Side-chain changes in a nanobody directed at a STAS/SEC14 domain-containing protein

The site posed a problem of mixed chemistry: a binder had to cover exposed methionines and aromatic rings while accommodating the charged and polar groups beside them. This largely helical surface belonged to a STAS/SEC14 domain-containing protein from Candidatus Lokiarchaeota, and the binder was a nanobody (VHH).

Target sequence: MKRGNQYYSVEADQEKNRVHFVMQGTIPDVETISNFEPDWHTTVGELKSGFTILGDLSKCAPLPEDVEALNQQVQGWLMQQGCSKVAQLVGDLNVMSQVNSFAERSGMKNVLRAFNIRRTAEMWLDMK

Starting nanobody: EVQLVESGGGLVQAGGSLRLSCVASGITIGDDLLAWYRQPPGNERDWVATILEGDGVYADSVKGRFTVSRDNAKNTLYLQMNSLEPEDTATYYCWDEDNSIWGQGTLVTVSS

In silico complex, binder last:
Amino acid sequence: MKRGNQYYSVEADQEKNRVHFVMQGTIPDVETISNFEPDWHTTVGELKSGFTILGDLSKCAPLPEDVEALNQQVQGWLMQQGCSKVAQLVGDLNVMSQVNSFAERSGMKNVLRAFNIRRTAEMWLDMK
Amino acid sequence: EVQLVESGGGLVQAGGSLRLSCVASGITIGDDLLAWYRQPPGNERDWVATILEGDGVYADSVKGRFTVSRDNAKNTLYLQMNSLEPEDTATYYCWDEDNSIWGQGTLVTVSS
């Protein structure tokens, strides 16, 4: 079941043990996405430990501080729930390079990578 | 130091073929996720093909004409380009996703 609103969506893919996540547009504040946390919790509850995330942020404007903090809090929770890999689709090669450089420097390159091509991200997530 | 160096570019007539090479040094490309991108004159850099192990995926504009491959013994990524069209004219770059490194590029010019 797909959950969210015009700014985000989360959907469990039980066959691939994967969350399909979209964040898009200009999100003004945390009130606009008040169901963000419960939607993530319910969606992950449909999956098993070791799940992957395909997150499409390619059409998302920069987040306000309160929304960014909420998103980071949820990401921390996701790692505690057994998330194994996150592929982040971005709209810009410079953003892709920045995220991938961060992942390399922080020792996270096996868990977090940015892509600008969905098919490439899916190939990486499908690796065991 | 880690480097990717492309070669094999040049001038070719429409309908012709070229093979591009991307030689890695300072790393072993092994199981890395590797890709080719191209930048047409005056345009943004566009994705061409990605290879993971032996499996390739391709942009729609090149599918059926281009083949990506790797030779791990030579630490080299290849792009075989057949049935070239003037629209394929671009600087071609290789990209190593695992190491987040671009090559310097090799120019391909396809004349009509």

All structures and outcomes described here were computed predictions, not laboratory measurements. Each candidate was made from, and compared with, the working design, meaning the best design up to that point. Numbering ran sequentially along each chain rather than by an antibody scheme, and all mutations were in the binder.

1. The Leu52Phe/Tyr58Glu variant showed reduced predicted binding. In CDR2, Leu52 had rested against target Met123 and Met127, whereas phenylalanine kept only Met127. Tyr58 had made a backbone hydrogen bond with target Arg119, but glutamate found no steady partner, despite its complementary charge. Either loss could have been responsible, and the starting design was retained.

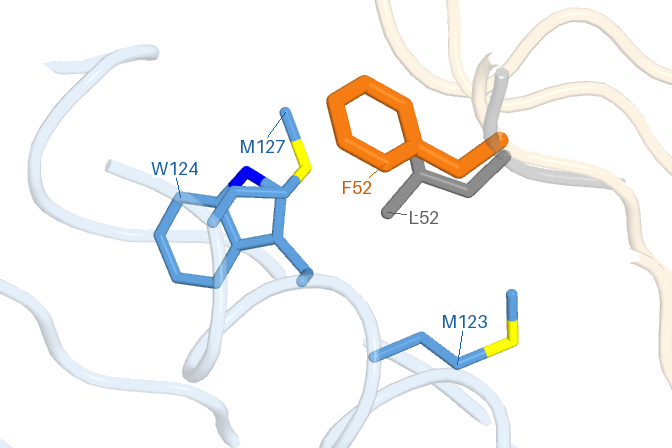
Leu52Phe, with the old side chain in gray, the new one in orange, and target Met123, Trp124 and Met127 in blue. Dashes in these pictures mark polar contacts in a single prediction; some don't hold up in repeat predictions, and the text doesn't count them.

2. The Asp98Gln variant was predicted to bind about as well as the working design. This CDR3 position exchanged a salt bridge with target Arg113 for contact with target Met127. New packing by binder Leu33 and Val57 may have offset the loss of the charge pair and of hydrogen bonds elsewhere. The mutation was not kept.

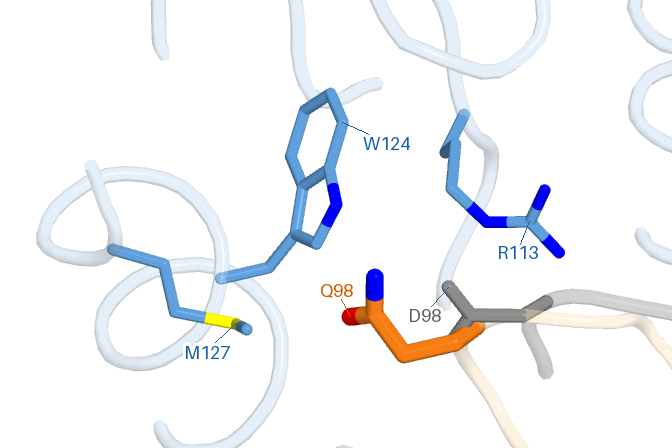
Asp98Gln with target Arg113, Trp124 and Met127.

3. For Leu33Asn/Tyr58Phe, the prediction was weaker binding. Leu33 in CDR1 had lain against target Thr120 and Trp124, but asparagine only grazed target Arg113, and the nanobody shifted its pose. Phe58 preserved the backbone hydrogen bond with target Arg119, so placing a polar amide at a hydrophobic contact seemed the likelier cause. Neither mutation was kept.

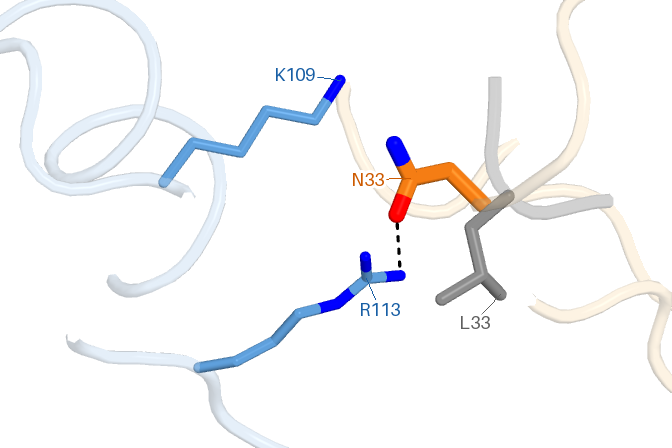
Leu33Asn with target Lys109 and Arg113, the old binder superimposed on the new pose.

4. The Ser100Asp variant showed reduced binding in the prediction and was set aside. Ser100 in CDR3 had contacted target Asn100, while aspartate hydrogen-bonded to target Ser97 instead. Binder Asp60 gained a salt bridge with target Arg119, but framework residues Tyr37 and Arg45 lost their packing with target Leu93. Accommodating the carboxylate may have cost more than the new polar contacts returned.

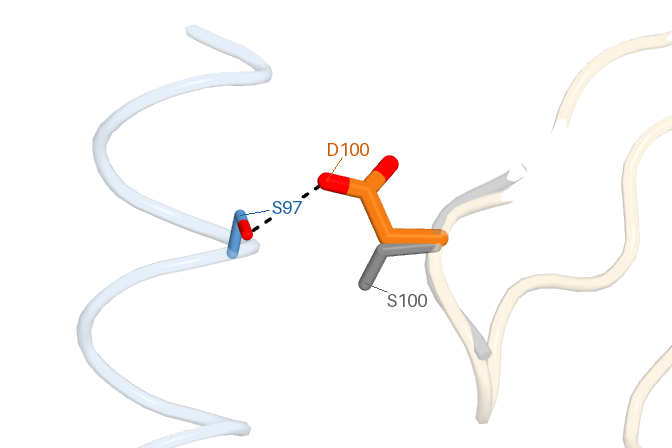
Ser100Asp with target Ser97, the old binder superimposed on the new pose.

5. The Gly56Thr/Glu97Gln variant was predicted to bind far better and became the working design. Glu97 in CDR3 had hydrogen-bonded to target Asn100 and touched target Phe115. Glutamine gave up that bond but lay along the target strand, contacting Arg113 and Phe115 and hydrogen-bonding to Arg113 and the Ala114 backbone. An amide can donate hydrogen bonds, unlike a carboxylate, and is cheaper to bury, which plausibly suited this strand. Binder Ser100 also gained bonds to the target backbone at Ser97 and Ser101. Thr56 in CDR2 merely brushed target Met123, where glycine had made no steady contact, but it may have stiffened the loop, so the credit could not be apportioned.

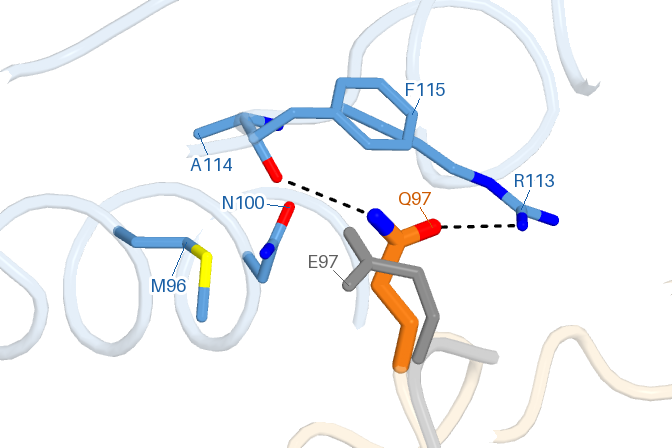
Glu97Gln with target Met96, Asn100, Arg113, Ala114 and Phe115.

6. For Leu33Met, the prediction was stronger binding, and the mutation was carried forward. In the working design, leucine had reached only target Thr120, whereas methionine met target Phe115, Thr120, Met123 and Trp124. Its longer, unbranched side chain probably adapted better to this hydrophobic patch, and sulfur generally sits well against aromatic rings. Binder Tyr58 also recovered its backbone bond with target Arg119, although binder Thr50 lost its hydrogen bond to target Thr120.

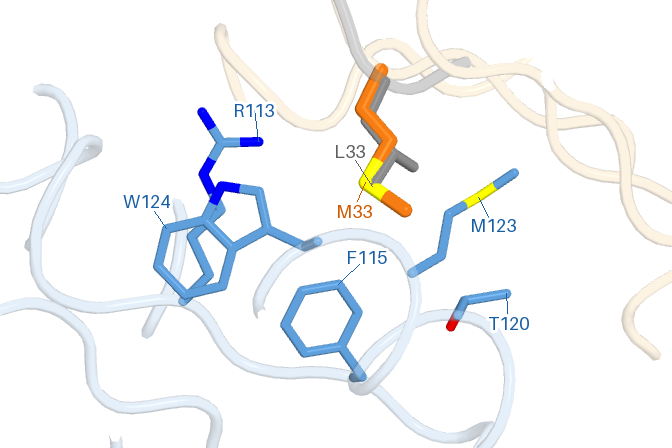
Leu33Met with target Arg113, Phe115, Thr120, Met123 and Trp124.

7. The Asp55Thr/Asn99Ser variant showed greatly reduced predicted binding and was discarded. In CDR2, Thr55 sat more firmly against target Met123 than aspartate had. In CDR3, Ser99 lost the faint contact of asparagine with target Glu104, and neighboring Ser100 lost its bond to the backbone of target Ser101. These modest changes did not explain so large a decline.

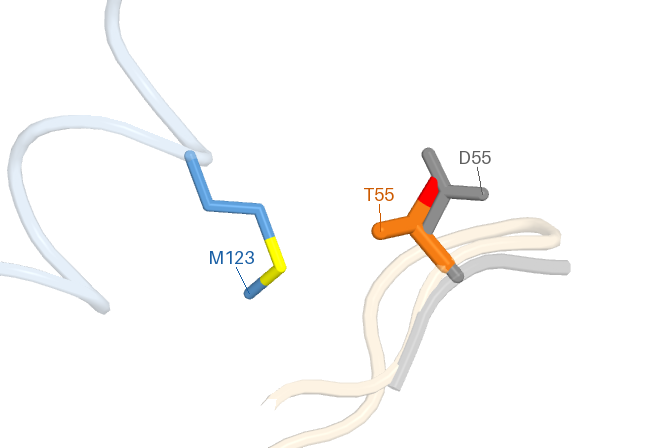
Asp55Thr with target Met123.

8. The Val57Leu/Ser100Ala variant was expected to bind better and became the working design. Val57 in CDR2 had touched only target Met123, and the longer leucine extended along that helix to Arg119 and Thr120. Ala100 gave up the hydrogen bonds of serine to the target backbone but stayed against target Asn100 and Ser101. Broader nonpolar packing may have outweighed the lost bonds, although neither mutation was examined alone.

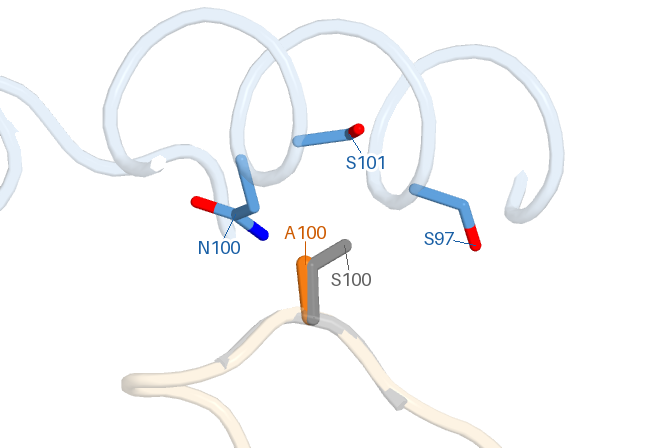
Ser100Ala with target Ser97, Asn100 and Ser101.

9. For Leu57Ile/Asn99Ser, the prediction was essentially no difference, and the working design stood. Isoleucine covered target Arg119, Thr120 and Met123 as leucine had, and Ser99, like asparagine, only skimmed target Glu104. Tolerance of serine here hinted that Asp55Thr had been the costly mutation in candidate 7, although the backgrounds differed.

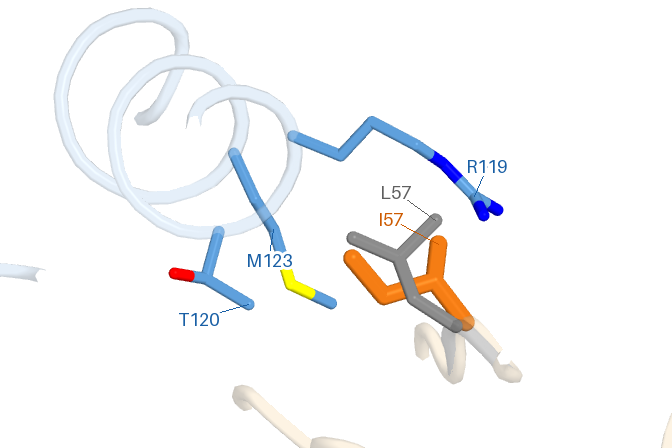
Leu57Ile with target Arg119, Thr120 and Met123.

10. The Leu57His/Trp95Leu variant showed reduced computed binding and was not kept. The more polar histidine retained target Arg119 but released Thr120 and Met123. Trp95 in CDR3 had spread across target Met96, Ser97 and Asn100, whereas the smaller leucine scarcely reached Met96. Both mutations thinned the packing, and a new hydrogen bond from binder Asn99 to target Lys109 apparently did not compensate.

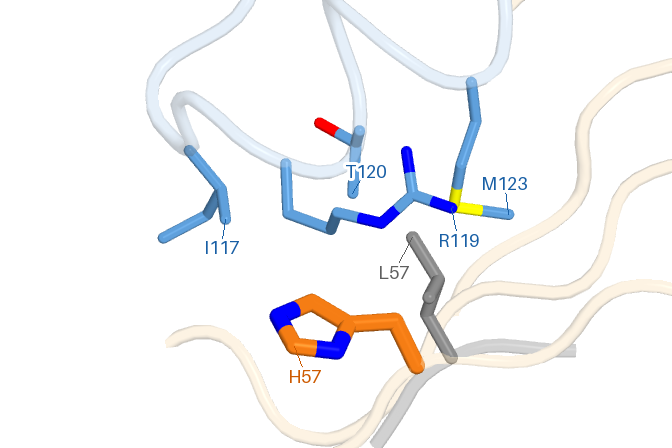
Leu57His with target Ile117, Arg119, Thr120 and Met123.

11. The Glu53Ser variant was predicted to bind about equally well. Glutamate and serine each made only glancing contact with target Met127, suggesting that neither charge nor length mattered much at this peripheral CDR2 position. Glu53 was retained.

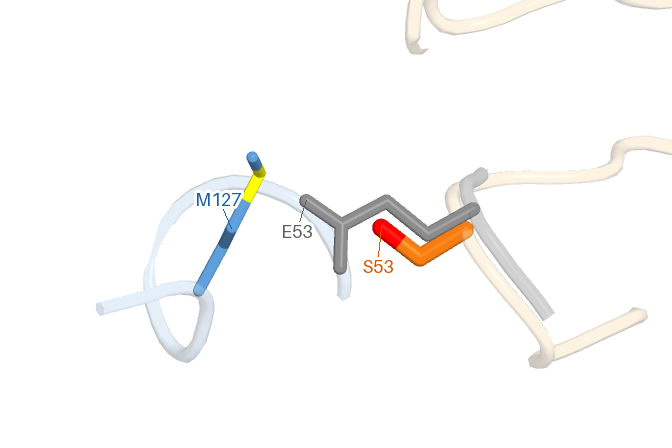
Glu53Ser with target Met127.

12. For Leu57Trp/Asn99Tyr, the prediction was far weaker binding, and the candidate was dropped. The nanobody could not be placed reliably on the target, so no new contacts could be assigned. Tryptophan may have been too bulky where leucine had met target Arg119, Thr120 and Met123, but an effect of tyrosine near target Glu104 could not be excluded.

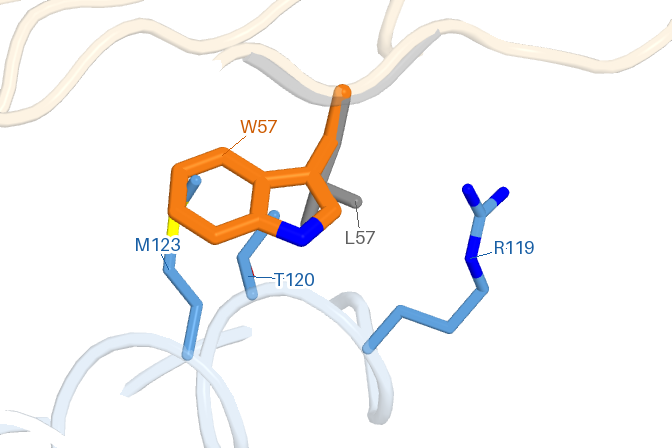
Leu57Trp with target Arg119, Thr120 and Met123, the variant superimposed on the earlier design's pose.

13. The Met33Arg/Leu57Phe variant showed sharply reduced predicted binding and was also dropped. Its position on the target was again uncertain. Arginine would have brought a charge into the patch formed by target Phe115, Met123 and Trp124, while a rigid ring at binder position 57 might have crowded the target helix. Either could have disrupted the interface.

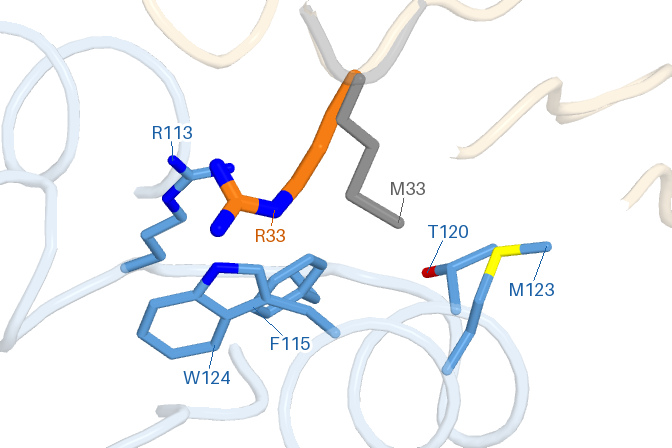
Met33Arg with target Arg113, Phe115, Thr120, Met123 and Trp124, the variant superimposed on the earlier design's pose.

14. The Thr50Arg/Tyr58Ile variant was expected to bind far worse. In CDR2, Arg50 kept the contact of threonine with target Thr120 and added a hydrogen bond, but placed its positive charge near target Arg119. Ile58 lost the backbone bond to that arginine, and binder Met33 parted from target Met123 and Trp124. Repulsion and loosened packing plausibly both contributed, and neither mutation was kept.

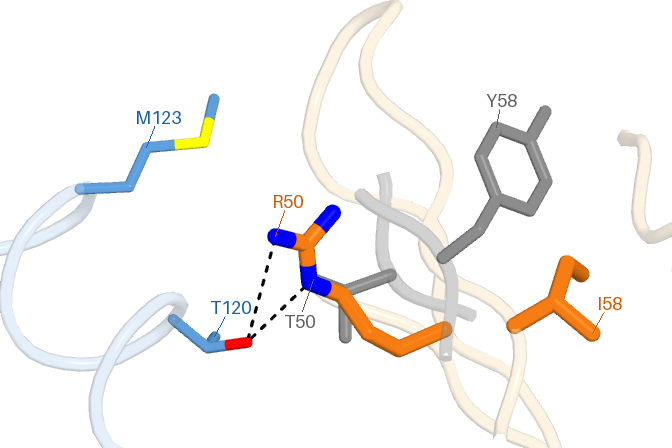
Thr50Arg/Tyr58Ile with target Thr120 and Met123.

15. For Glu53Asp, the prediction was no appreciable change, and the working design stood. The shorter acid lost the marginal contact with target Met127. Together with the serine variant, this suggested that the contact contributed little.

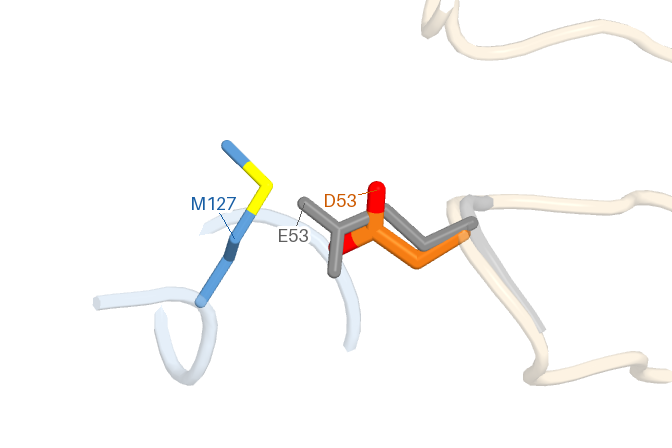
Glu53Asp with target Met127.

16. The Ala100Leu variant showed reduced modelled binding, so alanine was retained. Leucine kept target Asn100 but exchanged target Ser101 for Glu104. Binder Trp95 lost contact with target Ser97 and Asn100, and binder Tyr37 lost its packing with target Asn116. The larger side chain probably propped CDR3 away from a helix that alanine had let it approach closely.

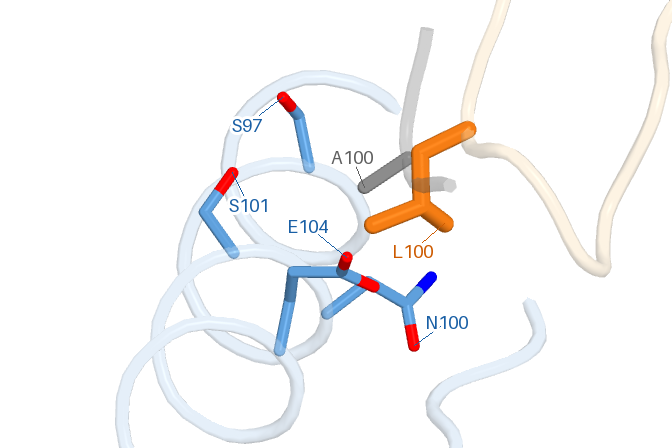
Ala100Leu with target Ser97, Asn100, Ser101 and Glu104.

17. The Met33Trp/Gln97Ile variant was predicted to bind far worse and was discarded. Tryptophan kept all the partners of methionine and added target Met127. Isoleucine, however, only grazed target Arg113, left Phe115, and could not reproduce the hydrogen bonds of glutamine to target Asn100 and the Ala114 backbone. Loss of this polar anchoring was the more evident explanation, although the bulk of tryptophan may also have hurt.

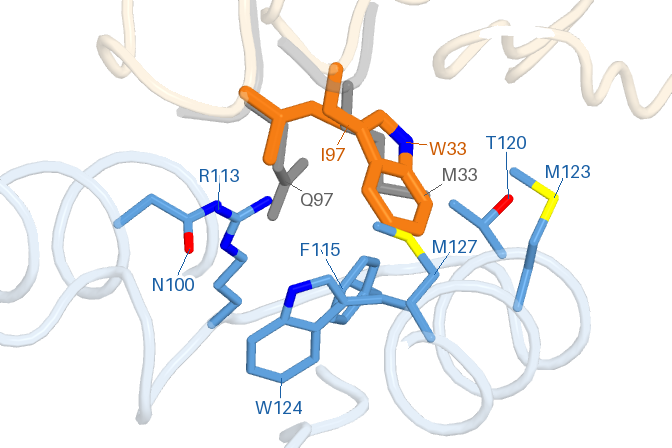
Met33Trp/Gln97Ile with target Asn100, Arg113, Phe115, Thr120, Met123, Trp124 and Met127.

18. For Trp95Thr/Asn99Gln, the prediction was weaker binding, and neither mutation was kept. Threonine made no lasting contact where tryptophan had covered target Met96, Ser97 and Asn100. Gln99 brushed target Glu104, as asparagine had, and also Lys109. Binder Gln97 lost its hydrogen bonds to target Asn100 and Ala114. As in candidate 10, the pattern suggested that the indole both covered the helix and helped position Gln97.

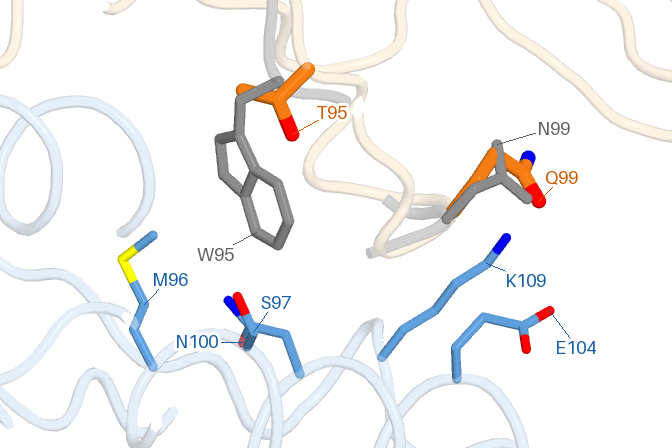
Trp95Thr/Asn99Gln with target Met96, Ser97, Asn100, Glu104 and Lys109.

19. The Asp55Trp/Asp98Tyr variant showed greatly reduced predicted binding and was not adopted. Trp55 remained marginal, like aspartate, skimming target Met123 and now Met127. Tyr98 replaced the salt bridge to target Arg113 with packing against target Lys109 and Arg113 and a hydrogen bond to target Asn110. Binder Trp95 and Gln97 lost their interactions with target Asn100. Because Asp98Gln had been tolerated earlier, the missing salt bridge alone seemed an insufficient explanation, and added bulk or the removal of Asp55 may have mattered more.

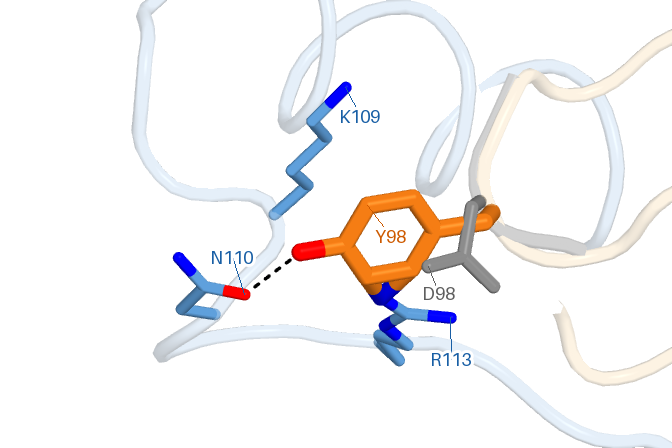
Asp98Tyr with target Lys109, Asn110 and Arg113.

The best design overall was candidate 8, which carried Leu33Met/Gly56Thr/Val57Leu/Glu97Gln/Ser100Ala. It was predicted to bind far better than the starting nanobody, and its interface was modelled with confidence.

Final nanobody: EVQLVESGGGLVQAGGSLRLSCVASGITIGDDMLAWYRQPPGNERDWVATILEGDTLYADSVKGRFTVSRDNAKNTLYLQMNSLEPEDTATYYCWDQDNAIWGQGTLVTVSS

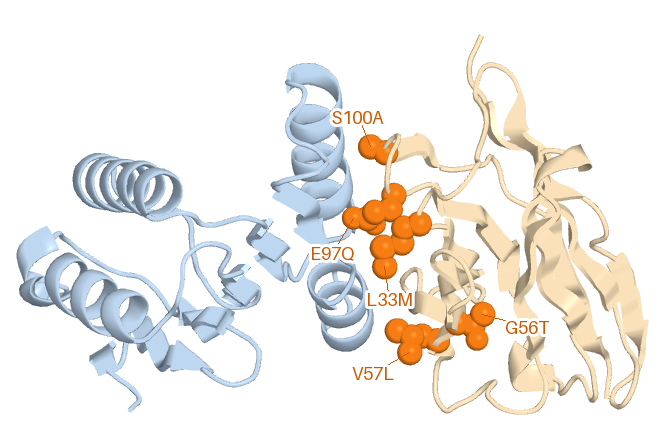
The final complex, with the target in pale blue, the binder in pale orange, and side chains that differ from the start as orange spheres.

Taken together, the predictions favored medium-sized, flexible hydrophobic side chains against the target surface around Phe115, Thr120, Met123 and Trp124: methionine at binder position 33, and leucine or isoleucine at 57. Binder Trp47, Thr50, Leu52 and Tyr58 completed that side of the interface. Along the target strand from Arg113 to Phe115, they favored a neutral hydrogen-bonding amide, binder Gln97, whose gain was seen only together with Thr56. Binder Asp98 paired with target Arg113, although glutamine had served comparably in the starting design. Against the target helix from Leu93 to Glu104, they favored a broad aromatic ring at binder position 95 and a small, uncharged residue at 100, supported by framework Tyr37, Arg45 and Trp102.

The predictions disfavored aspartate or leucine at binder position 100. On the less direct evidence of paired mutations, they also disfavored polar or charged residues at 33, aromatic rings at 57, arginine at 50, smaller residues at 95, isoleucine at 97, nonaromatic residues at 58 and replacement of Asp55. Binder position 53 tolerated change without benefit, and a new contact was generally not favored when it came at the expense of the packing around it.